Scientist: A tyrosine just beyond a surface loop marks this site on phosphoribosyl-ATP pyrophosphatase from Pseudomonadota.

The target is: MKPPSGQDIFAVLDRALAERSQADAAKSYTASLYAGGTEKICAKISEEADEVVEAAAENDDNHVVHEIADLWFHCMVLLQSRGLNAQAVQDELARRFGVSGHDEKAARHGGGESRHD

The starting 90-residue minibinder, our baseline, is: MEKELRRLREGANASMDLFGDERISSAEEFERLFRKVAEMYLNGASKEEILNFVDNDPEFKDYRVAASYIIFKLKHSKKLKKATKEYLKQ

Predicted complex (target, then binder):
Amino acid sequence: MKPPSGQDIFAVLDRALAERSQADAAKSYTASLYAGGTEKICAKISEEADEVVEAAAENDDNHVVHEIADLWFHCMVLLQSRGLNAQAVQDELARRFGVSGHDEKAARHGGGESRHD
Amino acid sequence: MEKELRRLREGANASMDLFGDERISSAEEFERLFRKVAEMYLNGASKEEILNFVDNDPEFKDYRVAASYIIFKLKHSKKLKKATKEYLKQ
Repeated sequence: MKPPSGQDIFAVLDRALAERSQADAAKSYTASLYAGGTEKICAKISEEADEVVEAAAENDDNHVVHEIADLWFHCMVLLQSRGLNAQAVQDELARRFGVSGHDEKAARHGGGESRHD
Repeated sequence: MEKELRRLREGANASMDLFGDERISSAEEFERLFRKVAEMYLNGASKEEILNFVDNDPEFKDYRVAASYIIFKLKHSKKLKKATKEYLKQ
């Protein structure tokens, strides 16, 4: 799914999660995760991963998508807590593909001179 | 059921946060919301009927997003639905 106007949903979510770093933990769930630190965030990631596995055993594709979204949300919180964001993960995945076709199209579209990240 | 309610509250609160809504920090308040939503859902109320009730209830009026999350989980999580049926017998 692609957000309209060229805006991607991960960039929107990254901004929302980063904004919560300044929020009151009593009012914001994301702020409470930041306050709990890496251990709390990682515990939630483990719990959400278990939910994904359980959902996969149930024959319901919408449930799988929902649980993966919950997992990704918490992974993105971990990234933000480390001064990173979802773009870093997208860049790593793109690096692994290194396909000339994708690099050539991206370079022409973006006006870039390089085929590399 | 305590673990299931805690995990459910945390997931609902993550959704609430993305919409700019304040988290439901009280486990007791979340349990009251959950019980009401689950009773309506398991008795055949539609999502729209449940959300309309929540929007108009003085205690729950700010918890539409959490209620929507609960409905989705009850619809799609066989484990939660079974545990909820047992829980509501109390």

Colleague: Every structure and outcome here is a computer prediction of binding, with nothing measured.

Scientist: The first candidate changes the binder by E10->N, L18->Y and R23->A. On the target, these positions respectively pair with K44, touch L13 and F73, and grip the A25 to S28 loop. Is it a poorer binder?

Colleague: Yes, far poorer in prediction. No reliable bound arrangement emerges, perhaps because several anchors change together.

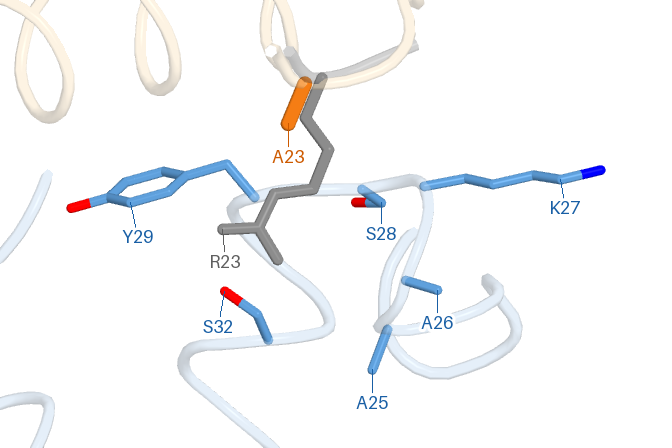
R23->A near target A25 to Y29, with the old side chain gray, the new orange and target residues blue. Here and below, any dashes link polar atoms that lie close in one sampled model; only those that persist from model to model count as bonds in the text.

Scientist: What verdict would you give R6->K, S26->D and D62->E? Of these binder positions, only R6 has a steady partner, target E47.

Colleague: Neutral; predicted binding is about flat, and the baseline stays. The lysine loses that salt bridge, suggesting it is dispensable.

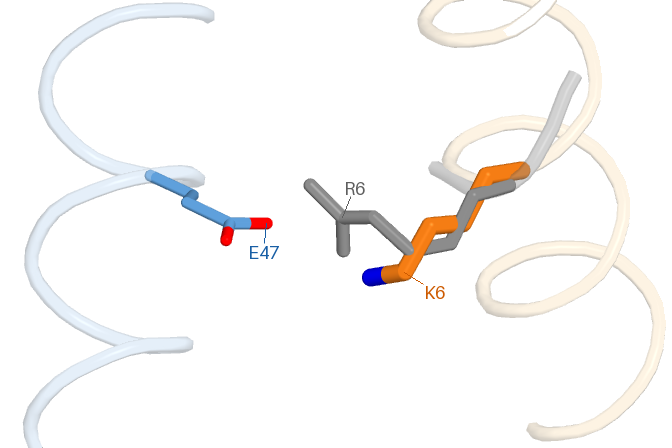
R6->K beside target E47.

Scientist: Do D17->W and R23->W leave binding unchanged? The aspartate pairs with target R20 and hydrogen-bonds to S28 and T30, while the arginine holds the loop.

Colleague: No, predicted binding goes down. Binder W17 reaches target A16, L17 and F73 but loses the salt bridge, and binder W23 loses the backbone bond to target K27. Extra nonpolar contact apparently cannot replace those polar links.

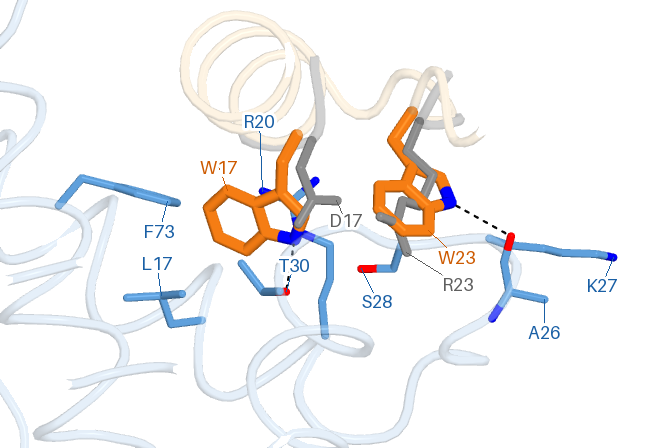
D17->W and R23->W among target R20, K27, T30 and F73.

Scientist: Is the candidate with N13->F, R23->M and K78->A poorer? The old residues touch the target's Y29, its loop and, faintly, its E58.

Colleague: Yes, it is predicted to be poorer. The phenylalanine still meets Y29. The methionine keeps the backbone bond to target K27, but its side chain cannot hydrogen-bond to A25, which may contribute.

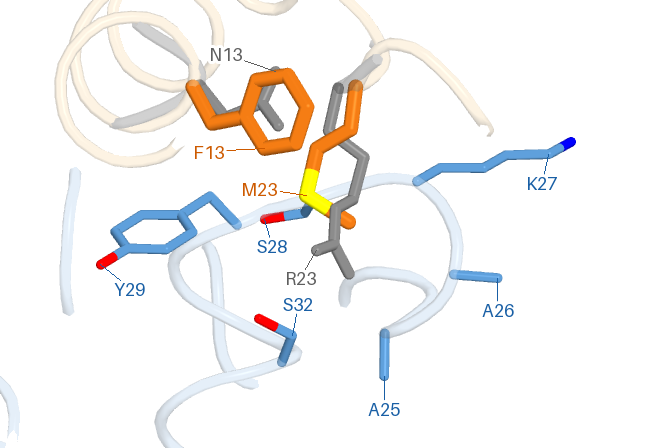
R23->M and N13->F near target A25 to Y29.

Scientist: What is your verdict on R23->W, S77->R and K79->Y? Besides the loop position, this alters a serine grazing target E58 and H63, and a lysine paired with target E54.

Colleague: Unfavourable; modelled binding falls. The new arginine rests against H63, but the E54 salt bridge and the backbone bond to target K27 disappear. Either loss could matter.

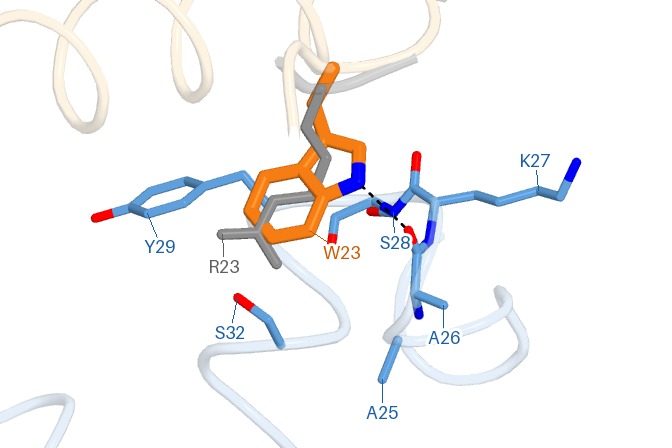
R23->W beside target A25 to Y29.

Scientist: Do R23->Q, D55->S and Y69->R leave binding unchanged? Binder R23 holds the loop, D55 has no steady partner, and Y69, on the fourth helix, touches target H66 and hydrogen-bonds to D70.

Colleague: No, predicted binding rises sharply, and all three changes enter the baseline. Binder Q23 hydrogen-bonds to the backbone of target A25 and A26 while keeping the K27 bond. Binder R69 hydrogen-bonds to target H66 and forms a salt bridge with D70. An amide plausibly suits exposed backbone, and a positive charge that acidic helix, but neither change is isolated.

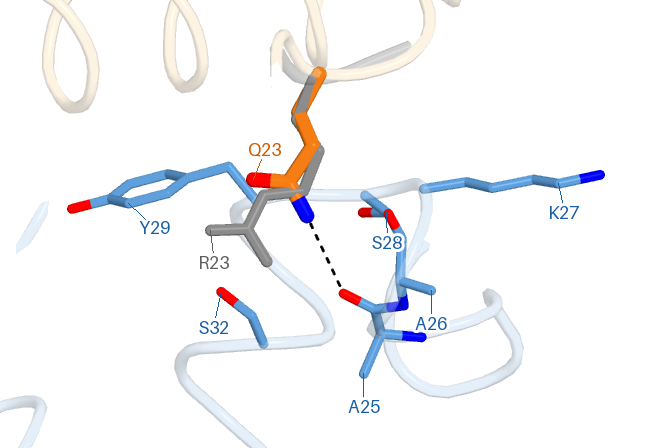
R23->Q beside target A25 to Y29.

Scientist: Do R6->S, F72->R and H76->R make a poorer binder? The arginine pairs with target E47, the phenylalanine lies against target N62 and H66, and the histidine bonds to target D60 and H63.

Colleague: Yes, a much poorer one is predicted, with no dependable placement. Nearby acids may not compensate for losing the fit of those rings.

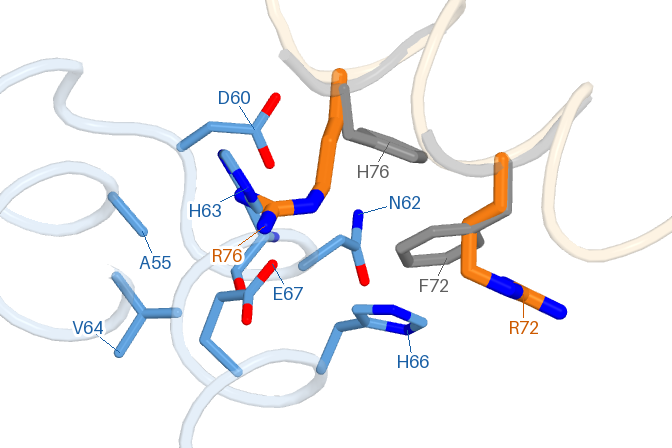
H76->R and F72->R laid onto the earlier design's pose, near target D60, N62, H63 and H66.

Scientist: How would you judge R69->F and K79->Q? The old residues form salt bridges with target D70 and E54, respectively.

Colleague: Very unfavourable; predicted binding drops steeply. The phenylalanine finds no steady partner, and the glutamine only brushes target E58 and H63. Removing positive charges from opposite this acidic surface is the likely cost.

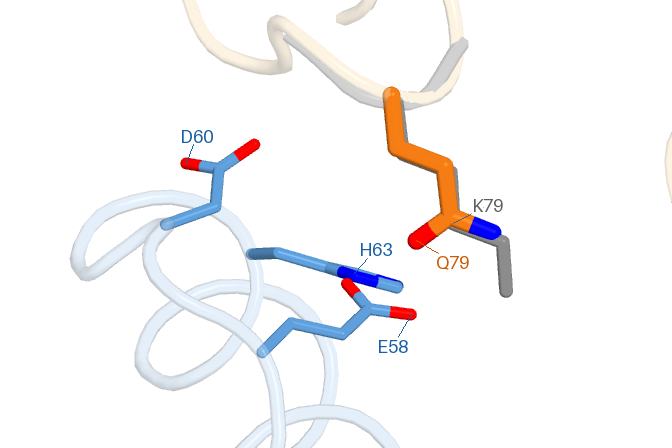
K79->Q near target E58, D60 and H63, with the old binder laid onto the new pose.

Scientist: Is binding unchanged by D21->Q and S68->E? The aspartate, in a binder loop, grazes target K27, and the serine, on the fourth helix, makes no lasting contact.

Colleague: No, predicted binding goes up, and both join the baseline. The glutamine still only grazes K27 and the glutamate has no steady target partner, so contacts do not explain the gain.

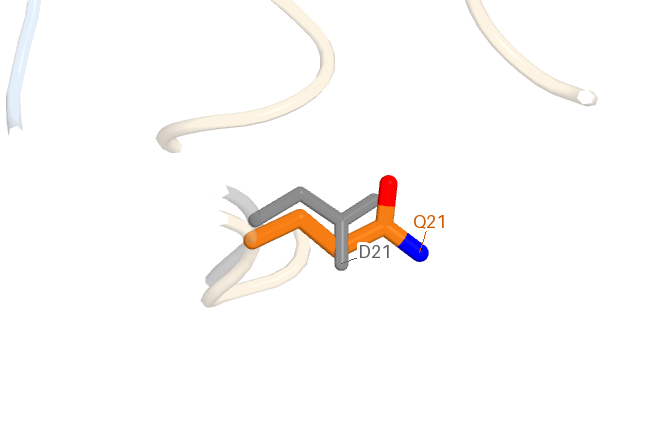
D21->Q, with no target residue close enough to draw.

Scientist: Is the candidate with R69->T and H76->W poorer? The arginine holds target H66 and D70, and the histidine sits among target D60, N62 and H63.

Colleague: Yes, far poorer in prediction. The threonine makes no steady contact and the tryptophan keeps only N62. Binder K73 switches from target E67 to D70, apparently too little to replace the lost polar bonds.

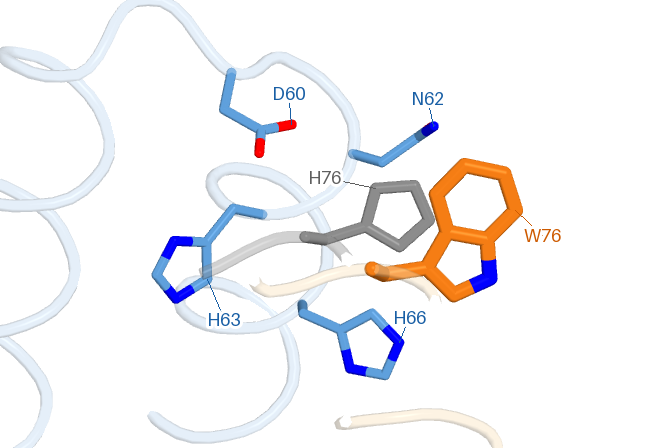
H76->W among target D60, N62, H63 and H66.

Scientist: What verdict goes to K47->A, R69->Y and S77->R? The lysine has no steady target contact, the arginine holds target H66 and D70, and the serine skims target E58 and H63.

Colleague: Unfavourable; computed binding falls a long way. Binder R77 gains a salt bridge with target E54, but the restored tyrosine only leans on H66. That points again to the D70 pairing, though the accompanying changes leave doubt.

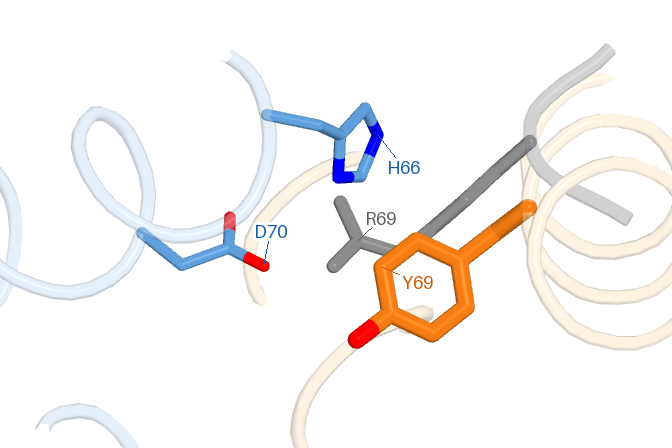
R69->Y beside target H66 and D70.

Scientist: Do E10->S, F72->Y and K73->R leave binding unchanged? The glutamate pairs with target K44, the phenylalanine touches target N62 and H66, and the lysine pairs with target E67.

Colleague: No, predicted binding declines. The arginine preserves the E67 pairing, but the serine offers K44 only a hydrogen bond and the tyrosine loses N62. Those weakened contacts may be responsible.

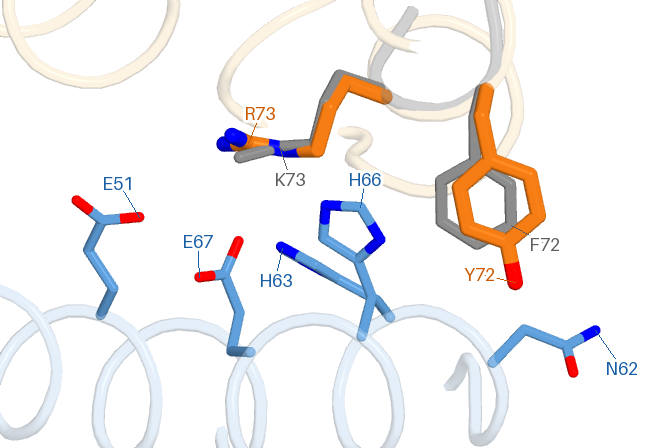
K73->R and F72->Y near target N62, H66 and E67.

Scientist: Do R7->K, Q23->Y and H76->K give a poorer binder? The originals respectively pair with target E51, bond to the target's loop backbone, and contact its D60, N62 and H63.

Colleague: Yes, a far poorer one is expected. The lysines form salt bridges with E51 and D60, yet the tyrosine lies along the loop without hydrogen bonds. Charge pairing elsewhere seemingly cannot make up for that.

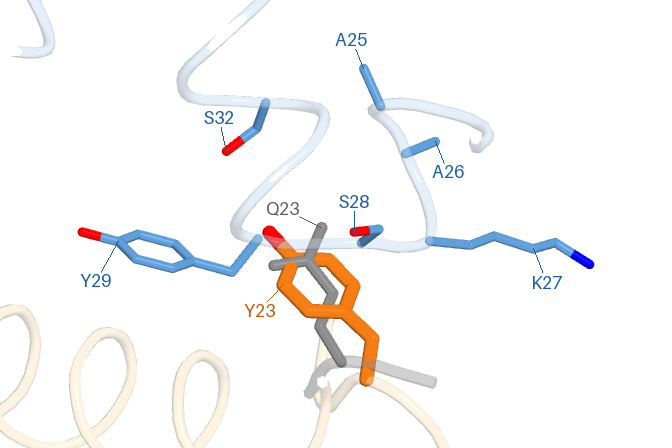
Q23->Y beside target A25 to Y29.

Scientist: What is the verdict on R7->Y, D17->W and K73->S? These positions form salt bridges with target E51, R20 and E67, respectively.

Colleague: Strongly unfavourable; predicted binding plunges. No trustworthy complex emerges, plausibly because charge pairs vanish right across the interface.

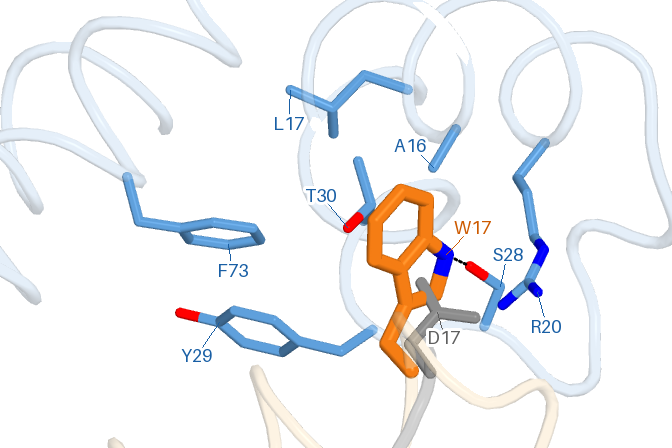
D17->W near target R20, S28, T30 and F73.

Scientist: Does binding stay level with E10->D, D17->T and F72->M? The acids pair with target K44 and R20, and the ring touches target N62 and H66.

Colleague: No, modelled binding falls sharply. The shorter acid still reaches K44, but the threonine loses the R20 salt bridge and the methionine loses N62. Binder R69 also lets go of target H66, so the damage may be shared.

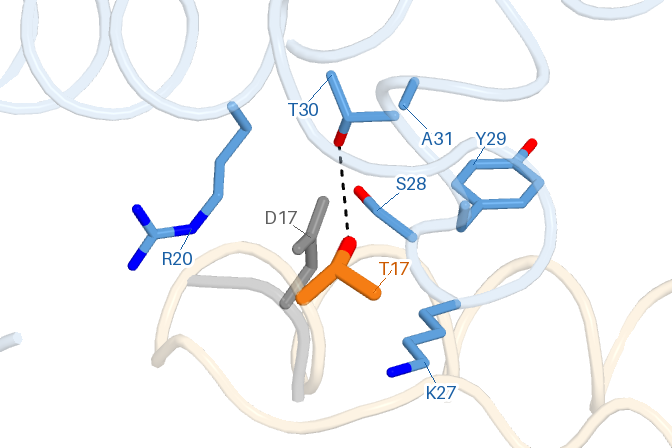
D17->T near target R20, S28, Y29 and T30.

Scientist: Is the candidate with R6->N, G20->Y and Q23->W poorer? The arginine pairs with target E47, the glycine skims target R20, and the glutamine bonds to the loop.

Colleague: Yes, much poorer by prediction. Neither asparagine nor tyrosine holds the target, the tryptophan makes no loop hydrogen bonds, and binder E22 loses target K27. Bulky rings may distort how the two loops meet.

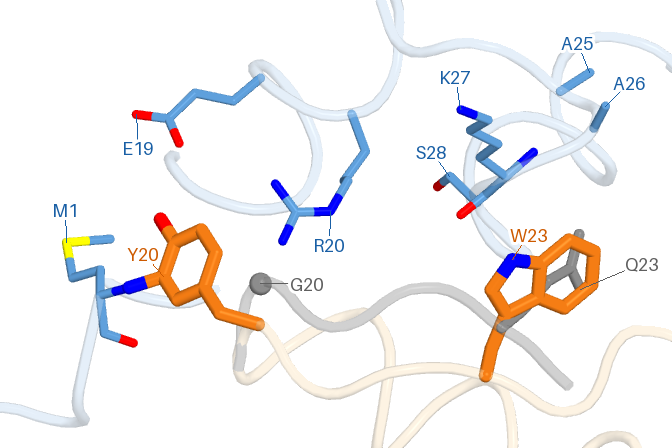
Q23->W and G20->Y near target R20 and A25 to S28.

Scientist: How would you judge R6->D and D17->Q, which replace the salt-bridge partners of target E47 and R20?

Colleague: Very unfavourable; expected binding drops steeply. The glutamine keeps hydrogen bonds to target S28 and T30 but has no charge for R20. The new aspartate makes no steady contact and might be repelled by E47. Either could hurt.

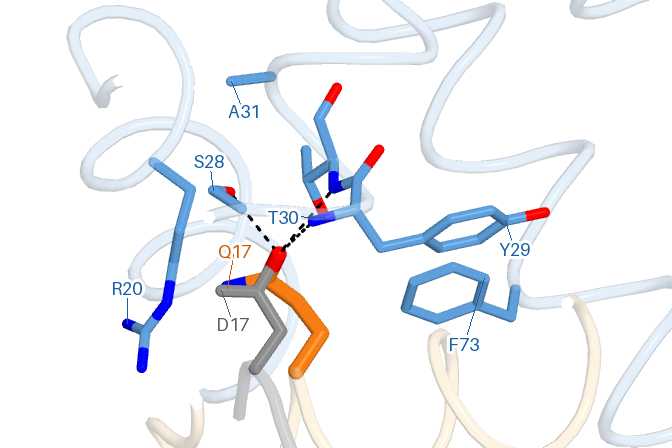
D17->Q near target R20, S28, Y29 and T30.

Scientist: Do R6->K, Q23->Y and H76->K leave binding unchanged? The old residues engage the target's E47, its loop backbone, and its D60, N62 and H63.

Colleague: No, predicted binding falls greatly, with no reliable arrangement to inspect. Since R6->K appears in a neutral candidate, the other two changes are likelier causes.

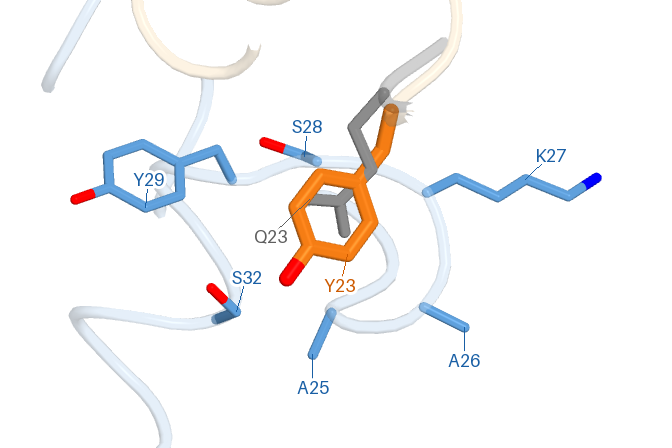
Q23->Y near target A25 to Y29 and S32.

Scientist: Do L18->E and Q23->Y make a poorer binder? The leucine nestles against target L13 and F73, and the glutamine bonds to the loop.

Colleague: Yes, far poorer in prediction. The glutamate loses F73 and only grazes L13, probably because charge suits that nonpolar patch badly. The tyrosine again lacks the loop hydrogen bonds.

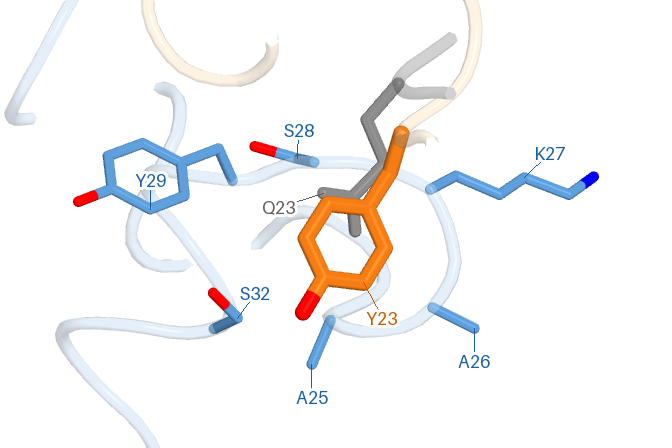
Q23->Y alongside target A25 to Y29.

Scientist: Which design comes out best overall?

Colleague: The one carrying R23->Q, D55->S, Y69->R, D21->Q and S68->E. It is predicted to bind far better than the start, with a confidently modelled interface.

Its sequence is: MEKELRRLREGANASMDLFGQEQISSAEEFERLFRKVAEMYLNGASKEEILNFVSNDPEFKDYRVAAERIIFKLKHSKKLKKATKEYLKQ

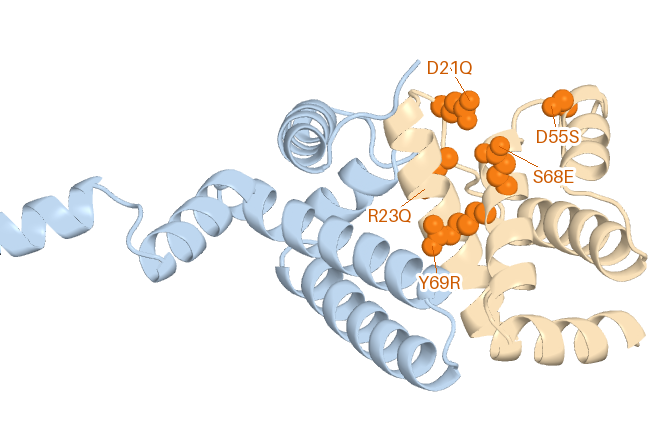
The whole final complex, target pale blue and binder pale orange, with side chains that differ from the start as orange spheres.

Scientist: So what does this target want from a binder?

Colleague: Changes come in groups, so individual preferences are inferences. On the binder's first helix, the predictions favor E10 against target Y29 and K44, D17 against target R20, S28 and T30, and nonpolar L18 against target L13 and F73. In the following loop, they favor Q23, an amide bonding to the target's backbone.

Further along, they favor positive binder residues R69, K73 and K79 opposite target D70, E67 and E54, with binder rings F72 and H76 fitted around target D60, N62, H63 and H66. They disfavor candidates that put aromatics at binder position 23, remove the charge at 17 or 69, add charge at 18, or replace the rings at 72 and 76.